# Shaping a minibinder for a Streptomyces winged helix protein

How do you cover a greasy patch that is ringed with charge? This site, on a winged helix-turn-helix domain-containing protein from an unclassified Streptomyces, sets valine, isoleucine and leucine side chains among arginines, lysines and acids. A binder has to bury the former without leaving the latter short of polar partners.

The target's sequence is: MSTTPDKDKVRIVRWPLETAKREKCRELGALRILLVENGATPPLTADLREDWVRAPVSREDLEARVMALRAKAGTYRVPTLGVDGELQFDGGSVVLSPTEVAIVAELVRNYGSLVARESLAHLTDASRASRNALDLHMMRIRRRIAPLGLGISTAWGRGYLLQELTQGMPGQAGRAQTANGALTAG

The starting binder, 63 residues long, is: PSSFNLEGMTREELKAFFERFAEEYNVDEDFERSFEFQSNQFDDDDLPLVLAMFFEEIVREAQ

The two are predicted to dock like this:
Amino acid sequence: MSTTPDKDKVRIVRWPLETAKREKCRELGALRILLVENGATPPLTADLREDWVRAPVSREDLEARVMALRAKAGTYRVPTLGVDGELQFDGGSVVLSPTEVAIVAELVRNYGSLVARESLAHLTDASRASRNALDLHMMRIRRRIAPLGLGISTAWGRGYLLQELTQGMPGQAGRAQTANGALTAG
Amino acid sequence: PSSFNLEGMTREELKAFFERFAEEYNVDEDFERSFEFQSNQFDDDDLPLVLAMFFEEIVREAQ
Repeated sequence: MSTTPDKDKVRIVRWPLETAKREKCRELGALRILLVENGATPPLTADLREDWVRAPVSREDLEARVMALRAKAGTYRVPTLGVDGELQFDGGSVVLSPTEVAIVAELVRNYGSLVARESLAHLTDASRASRNALDLHMMRIRRRIAPLGLGISTAWGRGYLLQELTQGMPGQAGRAQTANGALTAG
Repeated sequence: PSSFNLEGMTREELKAFFERFAEEYNVDEDFERSFEFQSNQFDDDDLPLVLAMFFEEIVREAQ
């Protein structure tokens, strides 16, 4: 039986008694379930790593909530970038050059969200370089990180975003379930 | 409130308590795997609360 990494262990936070613990867990990105006690008003959940149940809770119900919480967190994996320039994702890693580290750090900080070209251009040695210098760096970064299953999408004229190359479940050939943009996965 | 006060127990003390509880209440042989499963899912600081809720449920169902 495999052990759960500490970062994936679920915290129990007594609500509303332990508000400081809730904030600490949120800052650390820790999975947590708020245990709502004594008839208190349930919380507005802060993010995808948080859920709540009303006390008393059966073991079956608590386990179901833990499983649901882990399923949501498991489909939202985030790359990590170390101070030594090591980018880690999905069990693999690559080492980035100093210029690549600066750019990728900003993309990781905003993982899954668009980062404006202006925000990234200041991280290159582009005192006299054309607008194309950033694009060349992006091409090199894309090649370097692809073995991890990560890609960089370009929104023409706007910027770049770091995302997982394959967003579907295993066995789906990259086809999204939406026909024309009206429905999106979560 | 829980009839079980497990606050301050170490993981080893909790496991020993769990095993004695399982024997007393004739919990089936998969119960020890359940302790390992539960203790692996939750932070050690939260195990006293989680296990107290679990034991309270079993006592309630036995009555």

Every structure here is a model, and every verdict on binding comes from computation rather than measurement. Each mutant carries swaps in the binder and is compared with the running best.

## Arginine in place of Gln38

Gln38, in the binder's second helix, hydrogen-bonds to target Glu63. What does a positive charge do here?

The swap is computed to be favorable and joins the running best. Arg38 forms a salt bridge with Glu63 and lies against target Arg59. The charge pairing probably outweighs both that like-charged neighbor and the hydrogen bonds to target Thr4 that binder Asn40 loses as the pose shifts.

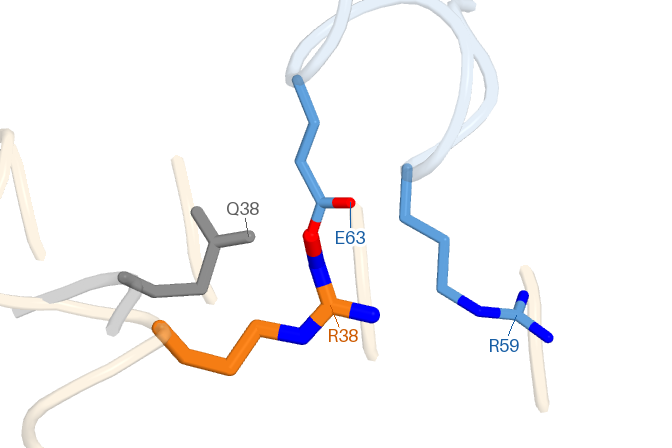
Arginine in place of Gln38 near target Arg59 and Glu63, with the old side chain overlaid in gray, the new one in orange and target residues in blue. In every panel, a dashed line is a polar contact in that particular model; only those that persist from model to model count as bonds in the text.

## Aspartate in place of Phe31

Phe31, also in the second helix, rests against target Ala155. Can a small acid replace the ring?

This mutant is computed to be unfavorable. Asp31 finds no lasting partner, and the binder moves, taking its Phe42 off target Leu62. It seems to give up packing for nothing in return.

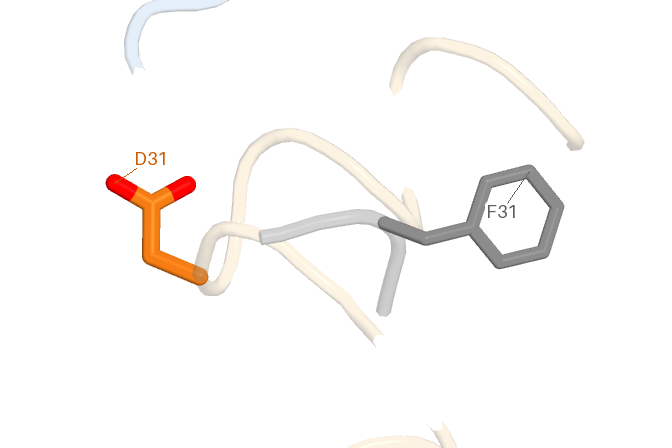
Aspartate in place of Phe31, with no target residue close enough to draw.

## Tyrosine in place of Phe54, aspartate in place of Glu56

In the third helix, Phe54 leans on target Arg59, while Glu56 has no regular contact. How do two conservative swaps fare?

Together they are computed to be favorable, and both stay. Tyr54 keeps the contact with Arg59, Asp56 still has no partner, and binder Arg38 slips off Arg59. These contacts do not explain the gain.

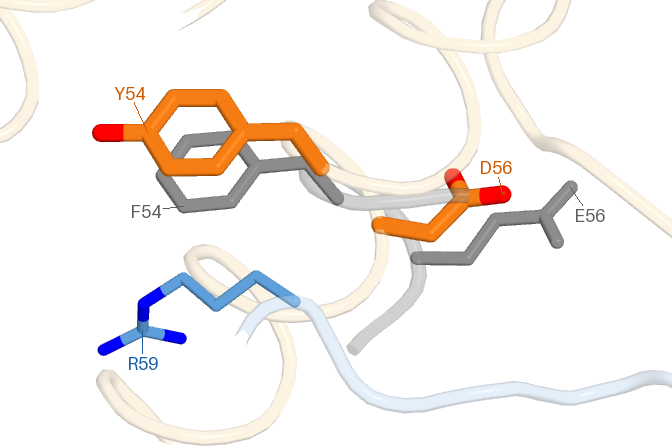
Tyrosine in place of Phe54 and aspartate in place of Glu56, with target Arg59.

## Proline in place of Ser2, aspartate in place of Phe31

Ser2, near the binder's N-terminus, has no stable contact, and Phe31 now sits against target Leu161. What happens when both change?

The pair comes out as unfavorable in the computation. Pro2 stays off the target and Asp31 only grazes target Ser153, so lost hydrophobic packing may again go unrepaid.

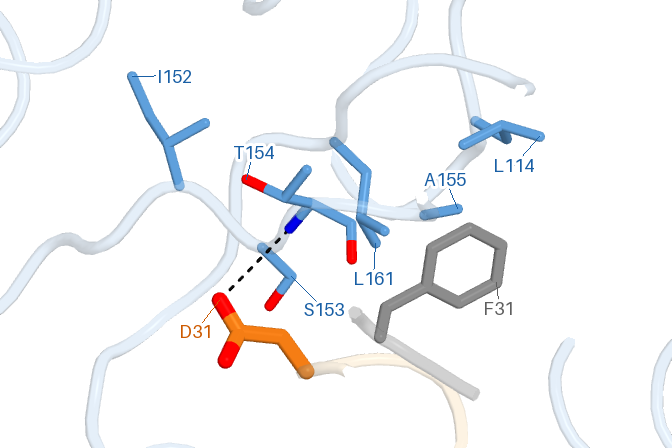
Aspartate in place of Phe31, with target Leu114, Ile152, Ser153, Thr154, Ala155 and Leu161.

## Aspartate in place of Phe31, methionine in place of Ser39

Phe31 still touches target Leu161, and Ser39, further along the helix, has no steady partner. What does this combination do?

It is computed to be favorable and becomes the running best. In the shifted pose, Asp31 forms a salt bridge with target Arg59, while Met39 brushes target Lys9. Binder Ser34 gains a hydrogen bond to target Glu63, and binder Phe37 settles onto target Val66 and Met67. The aspartate apparently pays off only when the pose gives it a partner, and how methionine contributes is unclear.

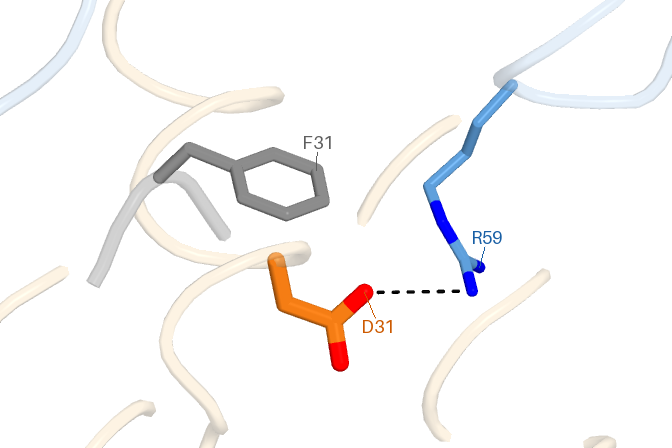
Aspartate in place of Phe31, with target Arg59.

## Serine in place of Asn40

Asn40, near the end of the second helix, hydrogen-bonds through its backbone to target Lys9. Does its side chain matter?

The computed result is unfavorable. Ser40 only skims target Thr4 and Lys9, and the binder shifts. Asparagine may help hold the backbone where that bond can form.

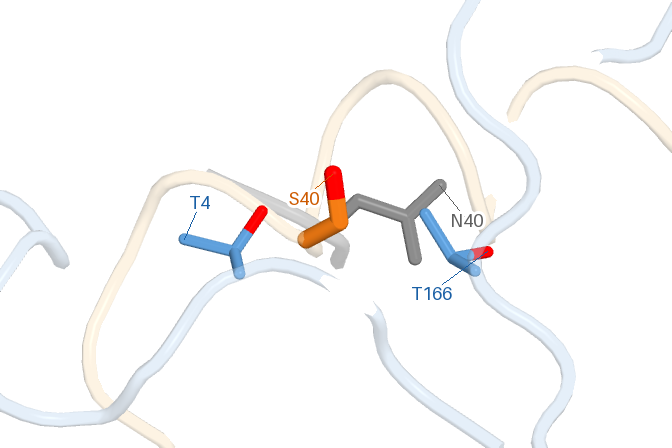
Serine in place of Asn40, with target Thr4 and Thr166.

## Isoleucine in place of Glu19, leucine in place of Asp46

Glu19, in the first helix, makes no consistent contact. Asp46, in the third, lies against target Arg11 and Ile12, hydrogen-bonds to the Ile12 backbone and forms a salt bridge with target Lys21. Can hydrophobic side chains replace these acids?

The mutant is computed to be strongly unfavorable, and the binder cannot be placed reliably. Leucine can make neither of the polar bonds of Asp46, which makes it the likelier cause, though neither swap is tested alone.

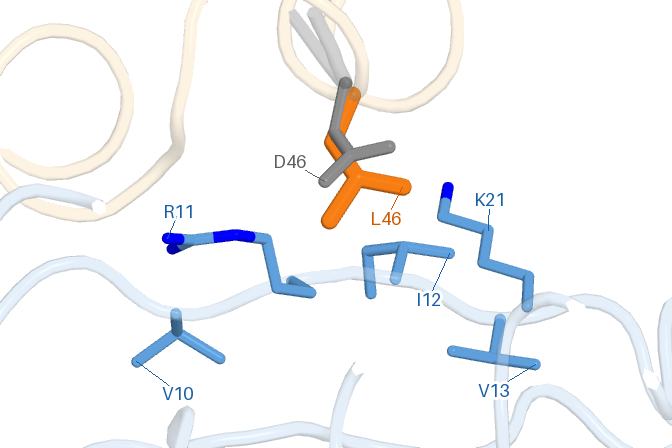
Leucine in place of Asp46, overlaid on the earlier pose with target Val10, Arg11, Ile12, Val13 and Lys21.

## Glutamine in place of Lys15, leucine in place of Glu19

Neither of these first-helix residues holds a contact with the target. Does removing their charges matter?

The swaps are computed to be about neutral, and the running best stands. Both new side chains remain unpartnered. Position 19 seems to tolerate a hydrophobic residue, which adds to the suspicion on position 46 in the previous mutant.

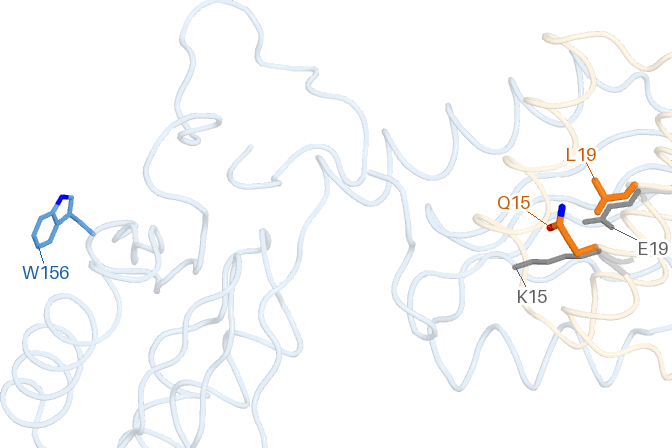
Glutamine in place of Lys15 and leucine in place of Glu19, with target Trp156.

## Leucine in place of Phe42

From the loop between the second and third helices, Phe42 covers target Val10, Ile12, Leu62 and Val66. Will a smaller hydrophobic side chain serve?

Leucine is computed to be unfavorable. It keeps Val10 and Ile12 but loses Leu62 and Val66, suggesting that the ring is needed to span the patch from strand to helix.

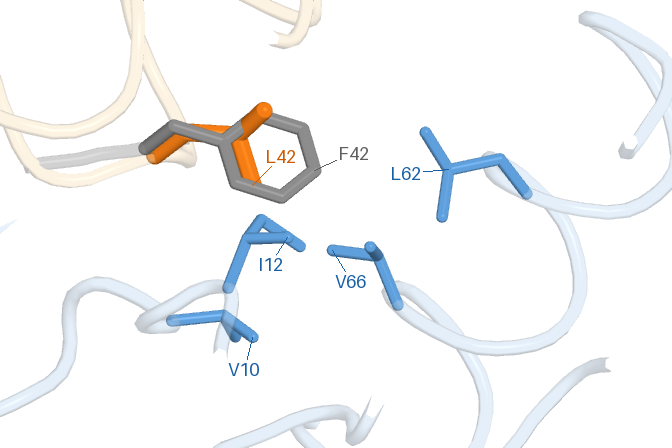
Leucine in place of Phe42, with target Val10, Ile12, Leu62 and Val66.

## Aspartate in place of Glu32

Glu32, in the second helix, has no lasting target contact. What does shortening it do?

In the model, the swap is unfavorable. Asp32 has no partner either, but the pose shifts. Despite new contacts from binder Leu49 and Tyr54, binder Ser34 and Phe37 let go of target Glu63, and Phe37 also leaves target Val66. Aspartate's lower helix propensity may be responsible.

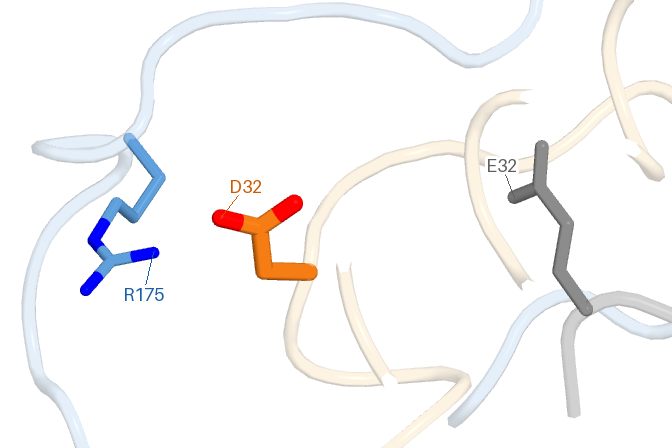
Aspartate in place of Glu32, with target Arg175.

## Glutamate in place of Asp46, phenylalanine in place of Leu49

Asp46 bonds to target Lys21 and the Ile12 backbone, and Leu49, a turn away, contacts target Ile12 and Arg14. Is there room for larger side chains?

This pair is computed to be highly unfavorable, with no dependable pose. Glutamate keeps the charge but may overshoot the backbone bond, or phenylalanine may crowd the strand. The two effects cannot be separated.

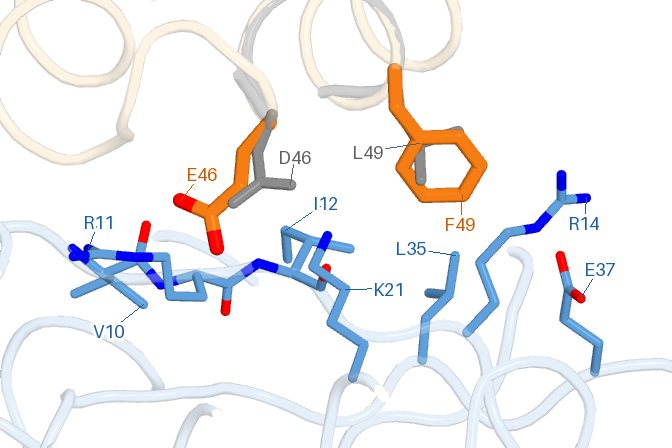
Glutamate in place of Asp46 and phenylalanine in place of Leu49, overlaid on the earlier pose with target Val10, Arg11, Ile12, Arg14, Lys21, Leu35 and Glu37.

## Methionine in place of Lys15

Lys15 has no regular partner on the target. How does an uncharged chain of similar length compare?

The computation finds it unfavorable. Met15 stays unpartnered while the binder moves, gaining contacts with target Lys9 and Leu62 but loosening the hold of its Ser34 and Phe37 on the target helix. The mutant with glutamine here was about neutral, so lost charge alone is an unlikely explanation.

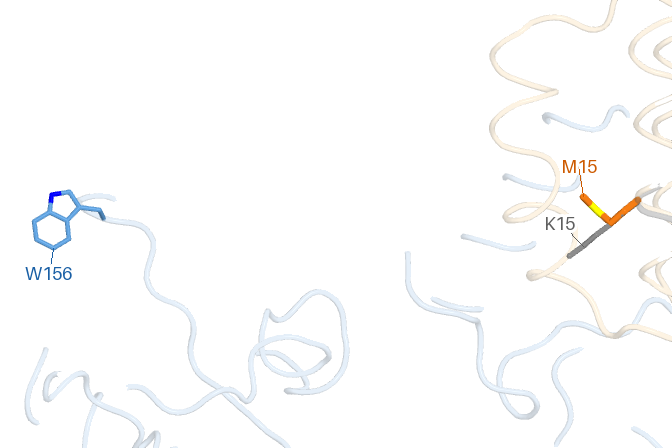
Methionine in place of Lys15, with target Trp156.

## Glutamine in place of Asn40 and of Asp43

Asn40 has its backbone bond to target Lys9. Loop residue Asp43 pairs backbone to backbone with target Val10 and forms a salt bridge with target Arg11. What do longer amides do here?

They are computed to be unfavorable by a wide margin. Gln40 makes only glancing contacts. Gln43 bonds to the backbone of target Asp6 and touches Lys9 and Arg11, but both the Val10 pairing and the salt bridge vanish. Binder Asp31 and Ser34 also lose their bonds, so the whole interface has probably slipped.

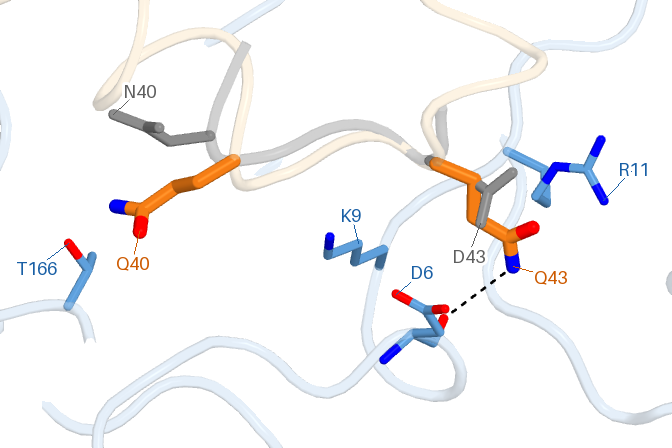
Glutamine in place of Asn40 and of Asp43, with target Asp6, Lys9, Arg11 and Thr166.

## Tryptophan in place of Phe37, glutamine in place of Glu61

Phe37 lies across target Glu63, Val66 and Met67, while Glu61, late in the third helix, forms a salt bridge with target Arg59. How do a larger ring and a neutral amide fare?

Their computed effect is unfavorable. Trp37 misses Met67, Gln61 offers Arg59 only a hydrogen bond, and binder Glu57 loses its own salt bridge to that arginine. Binder Asn40 regains bonds to target Thr4, apparently too little to offset the poorer packing or charge pairing.

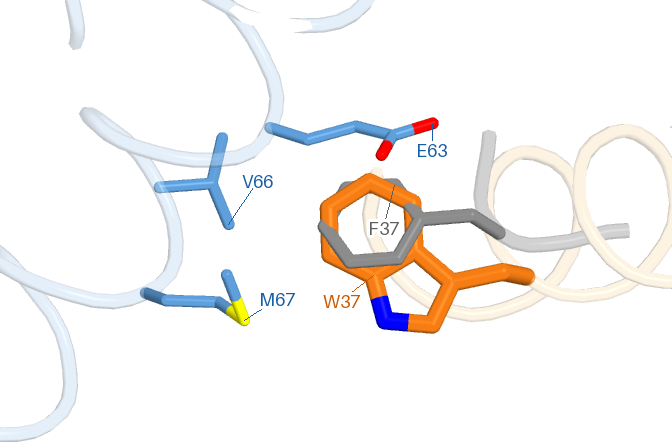
Tryptophan in place of Phe37, with target Glu63, Val66 and Met67.

## Alanine in place of Arg38, serine in place of Asp43

Arg38 has a salt bridge with target Glu63 and a hydrogen bond to the backbone of target Arg59. Asp43 pairs with target Val10 and Arg11. What follows from trimming both?

The mutant is computed to be favorable and takes over as the running best. Both salt bridges go and Ala38 has no steady contact, but Ser43 keeps the Val10 backbone pairing and still touches Arg11. Binder Ser34 switches from Glu63 to Arg59, and binder Asp44 gains a backbone bond to target Asp6. Arginine did beat glutamine at position 38, but in an earlier pose; its removal may now relieve repulsion from Arg59. Neither swap can be credited alone.

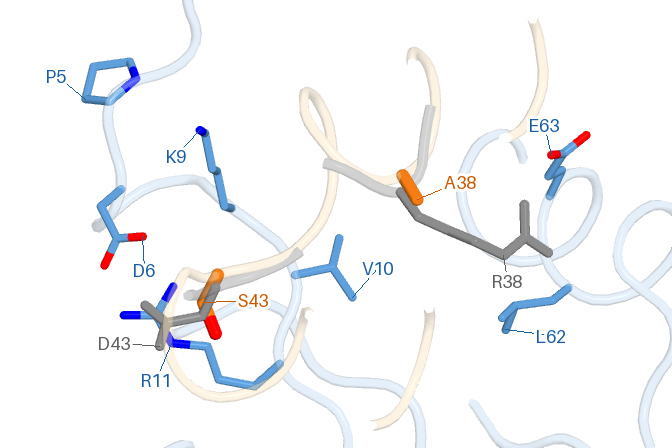
Alanine in place of Arg38 and serine in place of Asp43, with target Pro5, Asp6, Lys9, Val10, Arg11, Leu62 and Glu63.

## Glutamate in place of Asp31, valine in place of Asp46

Asp31 pairs with target Arg59, and Asp46 with target Lys21 and the Ile12 backbone. Can a longer acid and a branched hydrophobic residue stand in?

They are computed to be unfavorable. Glu31 scarcely reaches Arg59, although binder Asp30 picks up a salt bridge there. Val46 touches target Arg11 and Ile12 without the polar bonds, and binder Leu49 and Val50 lift off Ile12. Asp46 may therefore anchor this stretch of helix.

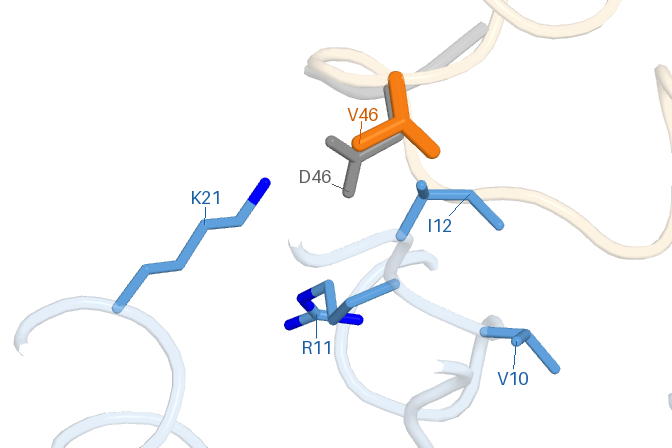
Valine in place of Asp46, with target Val10, Arg11, Ile12 and Lys21.

## What this target wants

The best design overall is the mutant that introduces Ala38 and Ser43, and it also carries Asp31, Met39, Tyr54 and Asp56. It is predicted to bind far better than the start, with a confidently modelled interface.

Its sequence is: PSSFNLEGMTREELKAFFERFAEEYNVDEDDERSFEFAMNQFSDDDLPLVLAMYFDEIVREAQ

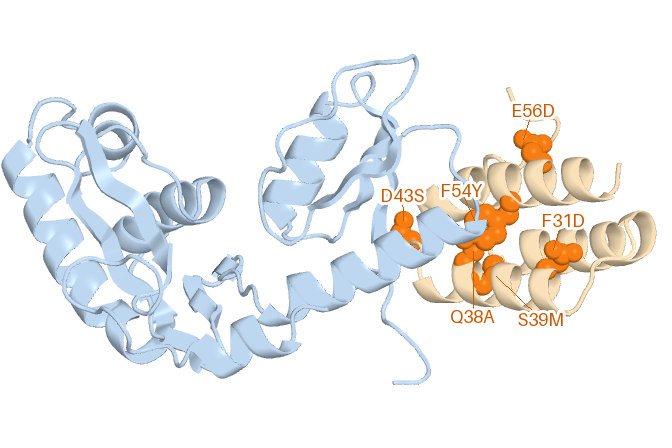
The final complex, with the target in pale blue, the binder in pale orange and side chains that differ from the start as orange spheres.

The predictions favor phenylalanine at binder position 42, spanning target Val10, Ile12, Leu62 and Val66, with Phe37 beside it on Val66 and Met67. Along the target's strand, they favor backbone pairing with Val10 from binder Gln41 and a small residue at 43, followed by aspartate at 46 and the aliphatic Leu49 and Val50 over Ile12. Around target Arg59, they favor the acids Asp31, Glu57 and Glu61 and the ring of Tyr54, while binder Arg33 and Tyr54 meet target Glu63.

They weigh against shrinking Phe42 or replacing Asn40, and every mutant that replaces Asp46 fares worse, though always alongside another swap. An acid that finds no partner is a poor trade for packing, and even positions off the interface, such as 15 and 32, deserve care because changing them can move the modelled pose.